# Antibody Fv designs against an HxlR family regulator

The target was a DNA-binding transcriptional regulator of the HxlR family, from Actinomycetes.

Target sequence: MGATDHLLCPAAKAMELFDERWTLLVVRELVLGSKRFNELRRQLPEVSPSVLSKRLHRLAITGIVRKSMVDGDVHYVLTEAGRDLRPVVEALGAWGARWLESTDDASARS

Starting Fv, with VH and VL each numbered sequentially: VH: EVQLQQSGAELVRPGALVKLSCKASGFTSTRFRIHWVKQRPEQGLELIGWIGISSGRTIYDPKFQDKASITADTSSNTAYLQLSSLTSEDTAVYYCARNIGYSASYWGQGTTLTVSS VL: DIKMTQSPSSMSASLGESVTITCKASRDTFGGVSWYQQKPWKSPKTLIYYGYILMDGVPSRFSGSGSGQDYSLTISSLESDDTATYYCLQSEGGLGTFGSGTKLELK

Computed backbone of the complex, before any changes:
Amino acid sequence: MGATDHLLCPAAKAMELFDERWTLLVVRELVLGSKRFNELRRQLPEVSPSVLSKRLHRLAITGIVRKSMVDGDVHYVLTEAGRDLRPVVEALGAWGARWLESTDDASARS
Amino acid sequence: EVQLQQSGAELVRPGALVKLSCKASGFTSTRFRIHWVKQRPEQGLELIGWIGISSGRTIYDPKFQDKASITADTSSNTAYLQLSSLTSEDTAVYYCARNIGYSASYWGQGTTLTVSS
Amino acid sequence: DIKMTQSPSSMSASLGESVTITCKASRDTFGGVSWYQQKPWKSPKTLIYYGYILMDGVPSRFSGSGSGQDYSLTISSLESDDTATYYCLQSEGGLGTFGSGTKLELK
Repeated sequence: MGATDHLLCPAAKAMELFDERWTLLVVRELVLGSKRFNELRRQLPEVSPSVLSKRLHRLAITGIVRKSMVDGDVHYVLTEAGRDLRPVVEALGAWGARWLESTDDASARS
Repeated sequence: EVQLQQSGAELVRPGALVKLSCKASGFTSTRFRIHWVKQRPEQGLELIGWIGISSGRTIYDPKFQDKASITADTSSNTAYLQLSSLTSEDTAVYYCARNIGYSASYWGQGTTLTVSS
Repeated sequence: DIKMTQSPSSMSASLGESVTITCKASRDTFGGVSWYQQKPWKSPKTLIYYGYILMDGVPSRFSGSGSGQDYSLTISSLESDDTATYYCLQSEGGLGTFGSGTKLELK
């Protein structure tokens, strides 16, 4: 297969969405339920507010996340397409748990 | 081979202070957590807290925050559990374990602490 | 934070049978249940981590499954050496929470 054929495959298309840092971790947080922006910030403290906002915007325009109004507040919710990412995120975690050294809370990143 | 070696049994009086140790060997990295787990006679497992060996970061169960102090010596890959103001409720076996939860994990042999008047 | 309800608290089973031990989380959780075996007077031994991954040396007759709130450990083809207490642990949220344990006795 040539390089052009590789770019047309479904995995390559999916990687265009997840090529940006933090995108899958935002999805991971939303798998556990809808969240307000500040709830996501507390779960992802290493992510700046502007980066988090950009990731949520990208996920929204690609149909993975939608906004929902609950009691006057914006909540971010996974769509059906977004919920289908749960097995993908679980598989990534399983691979990481099995093959990568456990470096939980490494000294370099608090 | 991965091993966690814990300090020997302790018999102490109420009100005393004790420091238990857990030395990890056979690892290629110092970037792991040591968890401390309490088990009273014929009871279940209670997670006290953990320490990142390299970072020194700790997390405690709130009910142990005034009882336990977890420290580490990174150069010797040793974690310590200090228990203060001992009472009969502290009579238990104390285990250390590496990385319990999301990853492959290993357990020490346990240290029996008896608090007797 | 997250409470783990483990059931049953005890059970008896015959050699060669299969048994299932369950843990239910008080809210939806993400992939973090692990399972431990403890024999009398011995330290716990890790059987399974991240829901279903076996520790090296653990026989494949042990299996973990589940997601969300409901997780289970299945032990097939029970052997006398399986007499032990089994614990689950959920690690979502940092510290972790053990289930109360299940005593398994072979008859």

All structures and effects on binding here are a prediction model's estimates, and none was measured.

## CDR-L1, CDR-L2 and CDR-H2

The first design made the substitution VL Tyr50Gly in CDR-L2. The tyrosine lay against Gly93, Ala94 and Ala97 on a target helix and hydrogen-bonded to the backbone of target Glu90. Compared with the starting Fv, the running best at this point, predicted binding was worse, and no reliable pose emerged. Glycine and alanine leave a helix face flat and open to a ring, and removing the ring probably left that face uncovered.

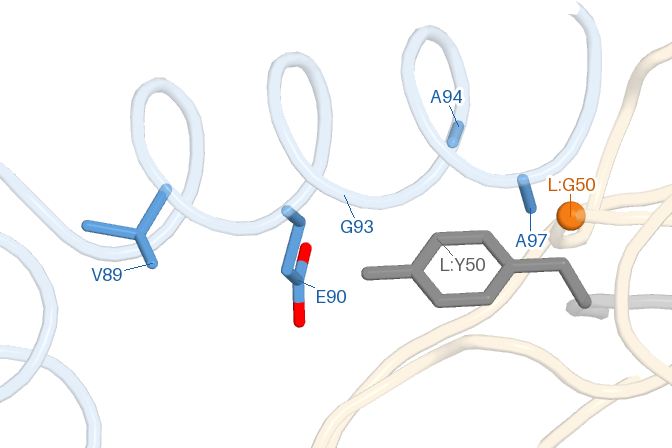
VL Tyr50Gly near target Glu90, Gly93, Ala94 and Ala97, with the old side chain gray, the new one orange and target residues blue. The close-ups each come from a single predicted structure, whose polar contacts are dashed; the discussion ignores those that don't recur across predictions.

VH Ser55Phe replaced a CDR-H2 serine that rested on target Ser107. Against the target, this form was predicted to perform on a par with the running best, which stayed in place. Phe55 made a backbone hydrogen bond to target Asp104. Such a bond needs no particular side chain, and the ring apparently added little.

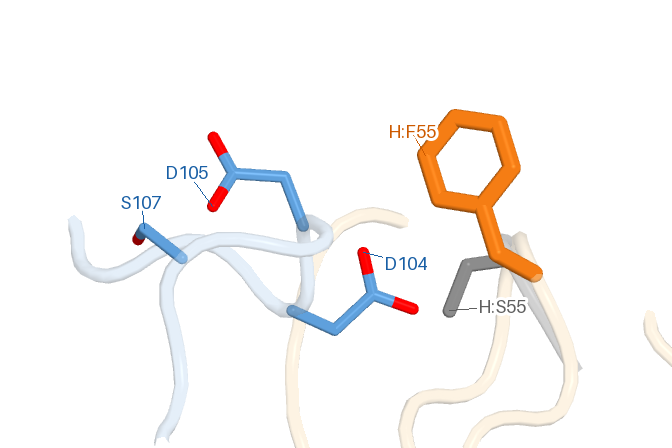
VH Ser55Phe with target Asp104, Asp105 and Ser107.

In CDR-L1, VL Phe30His changed a residue lodged among target Arg28, Val31, Leu32, Arg86, Val89 and Glu90. The binder with this substitution was expected to bind less avidly than the running best, and the model could not place it with confidence. This patch combines aliphatic side chains with the hydrocarbon stems of charged ones, so the more polar histidine was probably a poor match.

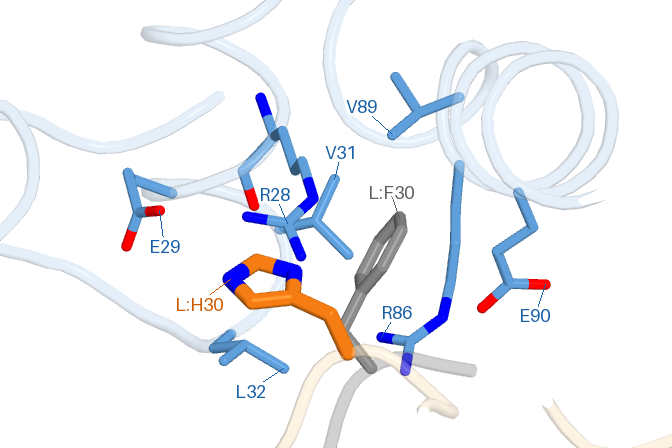
VL Phe30His beside target Arg28, Val31, Leu32, Arg86, Val89 and Glu90.

VL Tyr50Phe removed only the hydroxyl from the tyrosine that covered target Gly93, Ala94 and Ala97 and bonded to the Glu90 backbone. The change was neutral for predicted binding and was not kept. Phe50 covered the same helix face without the hydrogen bond. The pose shifted, bringing VL Asp28 against target Leu32 and breaking the backbone bond from VL Thr29 to target Arg86. Read alongside the glycine design, this suggested that the ring mattered more than the hydroxyl.

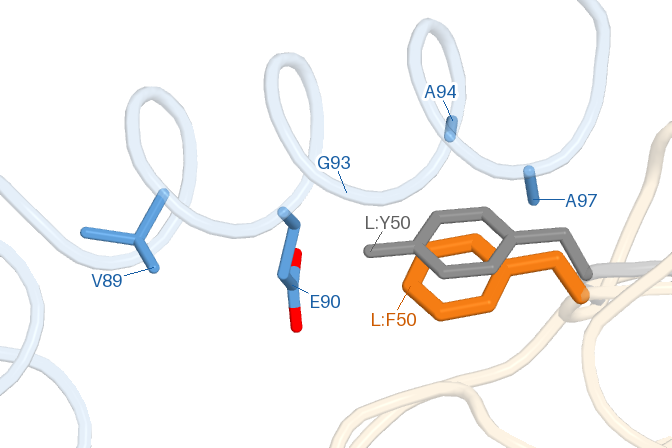
VL Tyr50Phe over target Glu90, Gly93, Ala94 and Ala97.

## CDR-H2 and CDR-H3

VH Arg57Leu altered a CDR-H2 residue that had no consistent contact with the target. It was computed to be roughly equivalent to the running best and was set aside. The leucine found no steady partner either, which probably explained why losing a charge made so little difference.

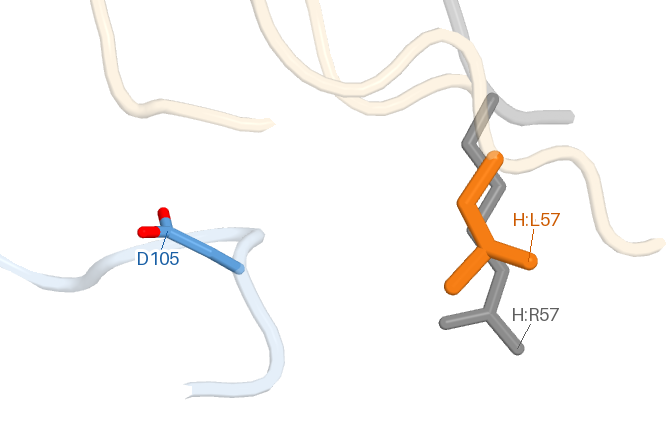
VH Arg57Leu and target Asp105.

VH Ser103Ala trimmed a CDR-H3 serine that only grazed target Ser102. This form performed about as well as the running best in the prediction, so the starting Fv remained the reference. In a shifted pose, Ala103 met target Arg98 and made a backbone-to-backbone hydrogen bond with Ala97, while VL Asp28 reached target Leu32. However, VL Thr29 and VL Tyr50 lost their hydrogen bonds, and VL Tyr52 left target Ala94. The gains and losses may have cancelled.

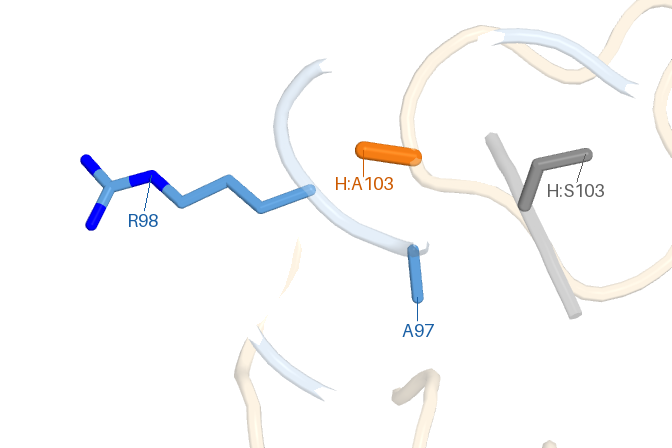
VH Ser103Ala near target Ala97 and Arg98, with the old binder laid onto the new pose.

## CDR-L3 and the region around CDR-L2

One design combined VL Ile53Leu with VL Gly93Trp. Ile53, in CDR-L2, touched target Ala94 and Arg98, whereas Gly93, in CDR-L3, had no lasting contact. The binder with both was expected to bind more avidly, and it became the running best.

Leu53 kept the isoleucine's partners, and Trp93 lay against target Arg109 and Ser110. VL Glu92 gained a salt bridge to target Arg109, VH Ser55 bonded to the target Asp104 backbone, and VL Asp28 met target Leu32. VH Arg31 left target Thr103, and the hydrogen bonds of VL Thr29 and VL Tyr50 disappeared. A broad indole ring could plausibly steady the end of the target chain, but neither substitution was tested alone, so the gain belonged to the pair.

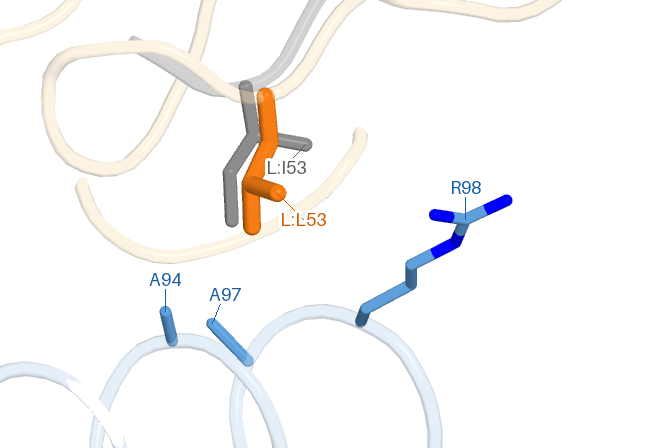
VL Ile53Leu beside target Ala94, Ala97 and Arg98.

VH Phe32Tyr was paired with VL Glu92Arg. The CDR-H1 phenylalanine brushed target Asp104, and the CDR-L3 glutamate formed salt bridges with target Arg28 and Arg109, also packing against the latter. Together the changes badly hurt predicted binding and left no dependable pose. Placing a positive charge between arginines was the likelier cause, although a contribution from the tyrosine could not be excluded.

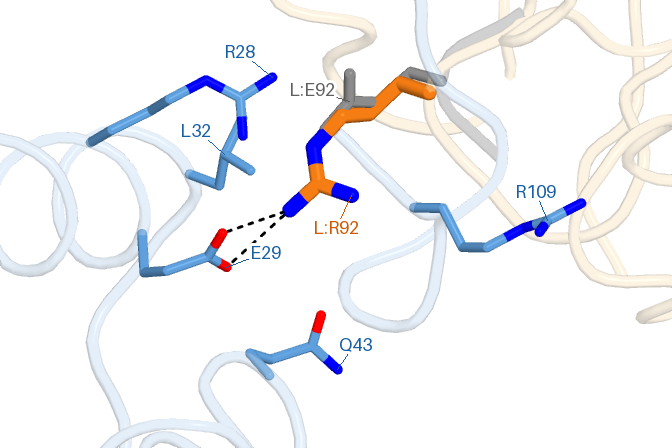
VL Glu92Arg among target Arg28, Leu32 and Arg109.

VL Tyr49Ser changed the framework residue just before CDR-L2, whose side chain rested on target Ala97. Relative to the running best, the computed result was far worse, with no trustworthy placement of the Fv. Serine was probably too short to cover the alanine, and the tyrosine may also have supported the neighbouring loop.

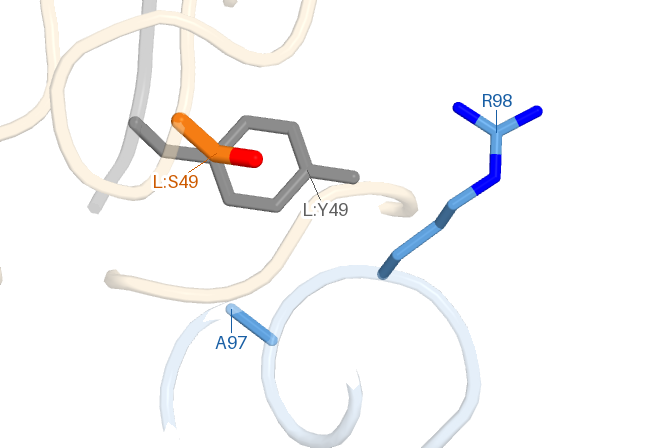
VL Tyr49Ser near target Ala97 and Arg98.

## CDR-L1 and CDR-H1

VL Phe30Leu replaced the ring that, in the running best, contacted target Arg28, Val31, Arg86, Val89 and Glu90. Against the target, the leucine form was predicted to perform better, and it was carried forward. Leu30 reached target Leu32 and gave up Val89 while keeping the other partners, and VL Glu92 also came against Leu32. Taken with the histidine result, this suggested that the patch preferred a nonpolar side chain and did not need an aromatic one. The flexible leucine may simply have fitted more comfortably.

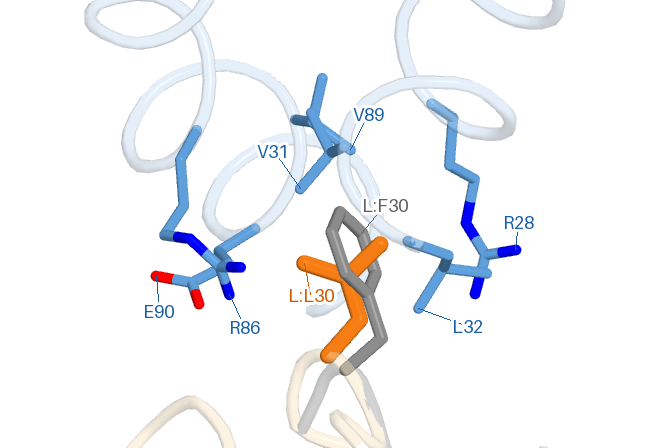
VL Phe30Leu among target Arg28, Val31, Leu32, Arg86, Val89 and Glu90.

VH Arg31Phe exchanged a CDR-H1 arginine that by then formed a salt bridge with target Asp104. This binder was expected to bind less avidly than the running best and was dropped. Phe31 only skimmed target Ser102, Thr103 and Asp104, and VL Leu30 lost touch with target Val31. The polar, acidic loop probably offered a ring little to make up for the lost charge pair.

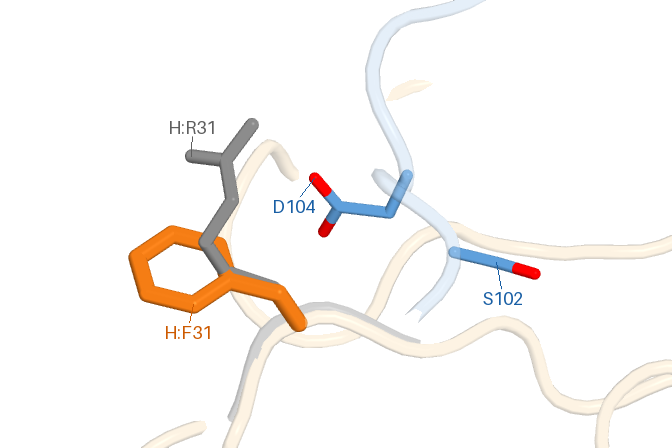
VH Arg31Phe with target Ser102 and Asp104.

VL Gly31Leu added a side chain at a CDR-L1 position with no stable target contact. The change helped predicted binding and gave a new running best. Leu31 packed against target Glu90, and VL Tyr50 recovered its hydrogen bond to that residue's backbone. Meanwhile VH Ser55 lost its bond to the target Asp104 backbone, VL Leu30 left target Val31, and VL Leu53 left target Arg98. Filling the space beside the glutamate's stem, and perhaps stiffening the loop, apparently outweighed those losses.

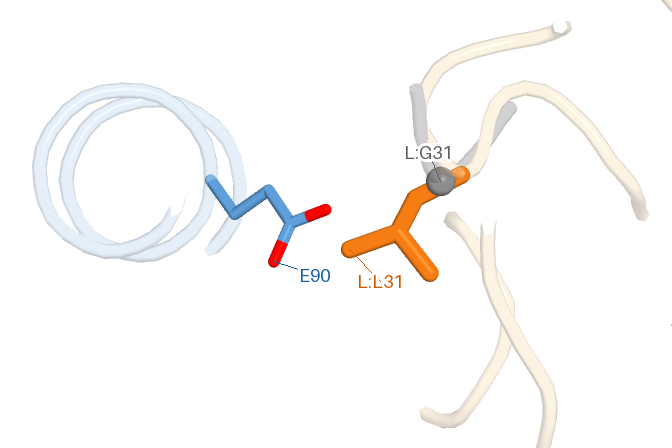
VL Gly31Leu next to target Glu90.

The next design carried VL Leu30Ile and VL Tyr50Arg. Leu30 sat among target Arg28, Leu32, Arg86 and Glu90, while Tyr50 covered target Gly93, Ala94 and Ala97 and bonded to the Glu90 backbone. The pair came out far below the running best in the prediction and yielded no credible pose. Arginine put a flexible, charged group on a face that seemed to favor a ring, and isoleucine's branch near the backbone may have fitted poorly. The effects could not be separated.

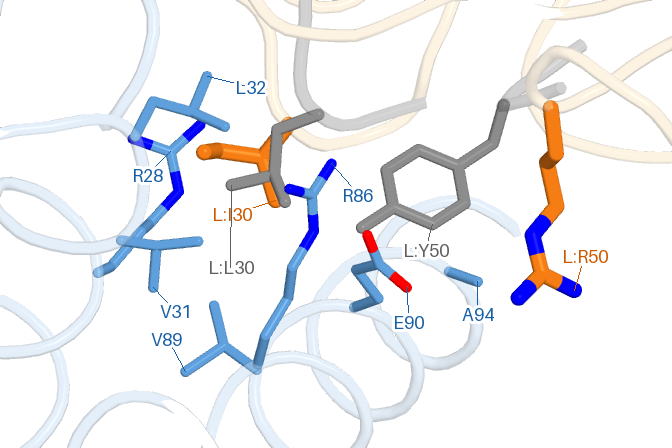
VL Leu30Ile and VL Tyr50Arg with target Arg28, Leu32, Arg86, Glu90 and Ala94.

VH Arg33Pro was combined with VL Leu30Ser. The CDR-H1 arginine lay against target Asp104, and the leucine occupied the patch of target Arg28, Leu32, Arg86 and Glu90. This form was predicted to perform far worse than the running best, and its position on the target was uncertain. Serine would have removed most of the nonpolar packing, and proline could have distorted the VH backbone. Either or both may have been responsible.

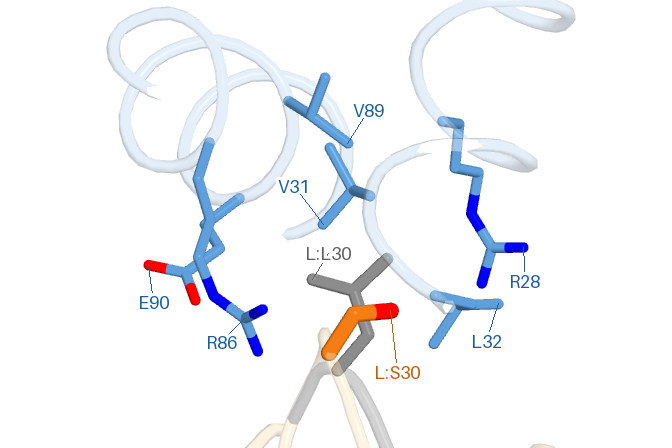
VL Leu30Ser near target Arg28, Leu32, Arg86 and Glu90, with the variant laid onto the earlier design's pose.

## The VH loops and VL Tyr50

VH Ser55His replaced a serine that, in the running best, hydrogen-bonded to target Asp104 through both backbone and side chain. The binder was expected to bind about as avidly as before, and the substitution was not adopted. His55 packed against target Asp104 and Ala106, while VH Ser54 picked up a hydrogen bond to Asp104. As with phenylalanine earlier, the position seemed tolerant, perhaps because the target loop could be held in several ways.

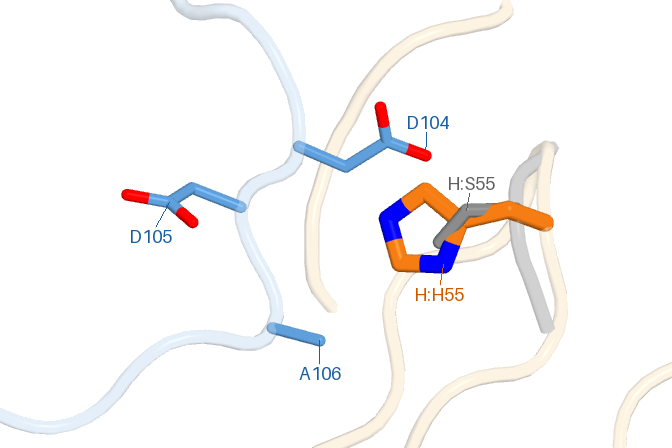
VH Ser55His with target Asp104, Asp105 and Ala106.

VH Tyr102Gly removed a CDR-H3 ring that made only glancing contact with target Arg28 and Ala97. The change hurt predicted binding severely. Gly102 had no steady contact, and the pose moved, separating VH Ile59 from target Ala108, VL Leu31 from target Glu90, and VL Glu92 from target Leu32. The tyrosine's own contacts did not explain so large an effect. It may have braced CDR-H3 or the junction of VH and VL.

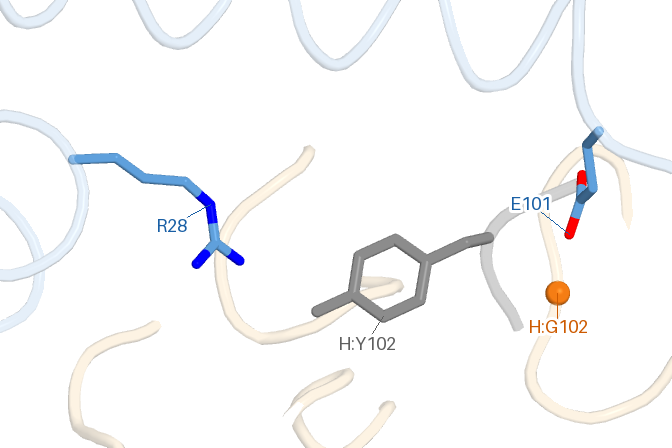
VH Tyr102Gly with target Arg28 and Glu101.

VL Tyr50Glu put an acid in place of the ring that lay on target Gly93, Ala94 and Ala97 and bonded to the Glu90 backbone. Set against the running best, its computed binding was far worse, and no convincing pose was found. A carboxylate would be costly to bury on this nonpolar face and might also be repelled by target Glu90.

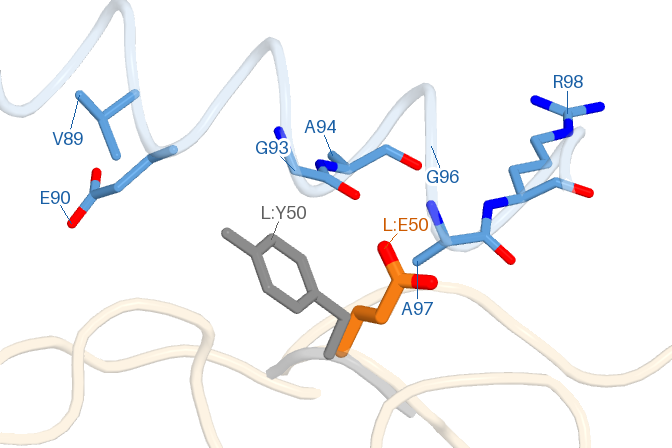
VL Tyr50Glu near target Glu90, Gly93, Ala94 and Ala97, with the variant laid onto the earlier design's pose.

## What the target wants from a binder

The best design overall carried VL Phe30Leu, Gly31Leu, Ile53Leu and Gly93Trp, with VH unchanged. Its predicted binding was far better than that of the starting Fv, and its interface was modelled with moderate confidence.

Final Fv: VH: EVQLQQSGAELVRPGALVKLSCKASGFTSTRFRIHWVKQRPEQGLELIGWIGISSGRTIYDPKFQDKASITADTSSNTAYLQLSSLTSEDTAVYYCARNIGYSASYWGQGTTLTVSS VL: DIKMTQSPSSMSASLGESVTITCKASRDTLLGVSWYQQKPWKSPKTLIYYGYLLMDGVPSRFSGSGSGQDYSLTISSLESDDTATYYCLQSEWGLGTFGSGTKLELK

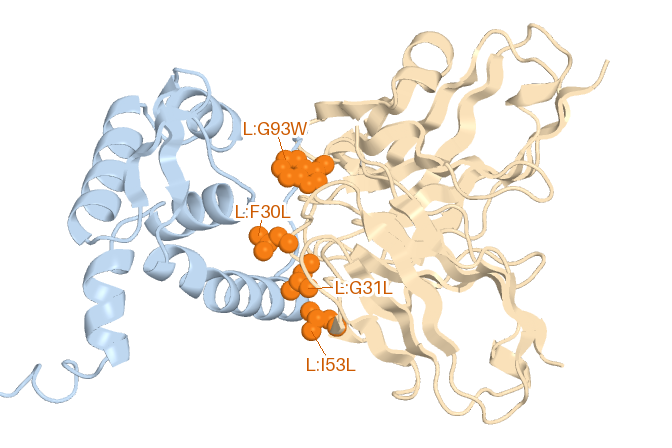
The whole final complex, with the target pale blue, the binder pale orange and the side chains that differ from the start as orange spheres.

On the target's helices, the predictions favored nonpolar cover from VL. The flat face of target Gly93, Ala94 and Ala97 called for an aromatic ring at VL position 50, with the hydroxyl optional, and for tyrosine at VL 49. The patch of target Arg28, Leu32, Arg86 and Glu90 suited leucine at VL 30, joined by leucine at VL 31 against Glu90.

The favored design also matched charges, with VL Asp28 facing target Arg86 and VL Glu92 bridging target Arg28 and Arg109. VL Trp93 covered target Leu32, Arg109 and Ser110, though its benefit was seen only together with VL Leu53. In VH, the predictions preferred Arg31 to phenylalanine beside the target's polar loop and depended heavily on Tyr102. VH positions 55, 57 and 103 tolerated the substitutions tried.

The predictions argued against shrinking VL Tyr49, VL Tyr50 or VH Tyr102, and against an acid at VL 50 or a polar residue at VL 30. Arginine at VL 50 or VL 92, isoleucine at VL 30 and proline at VH 33 also looked risky, but each was seen only in a paired design.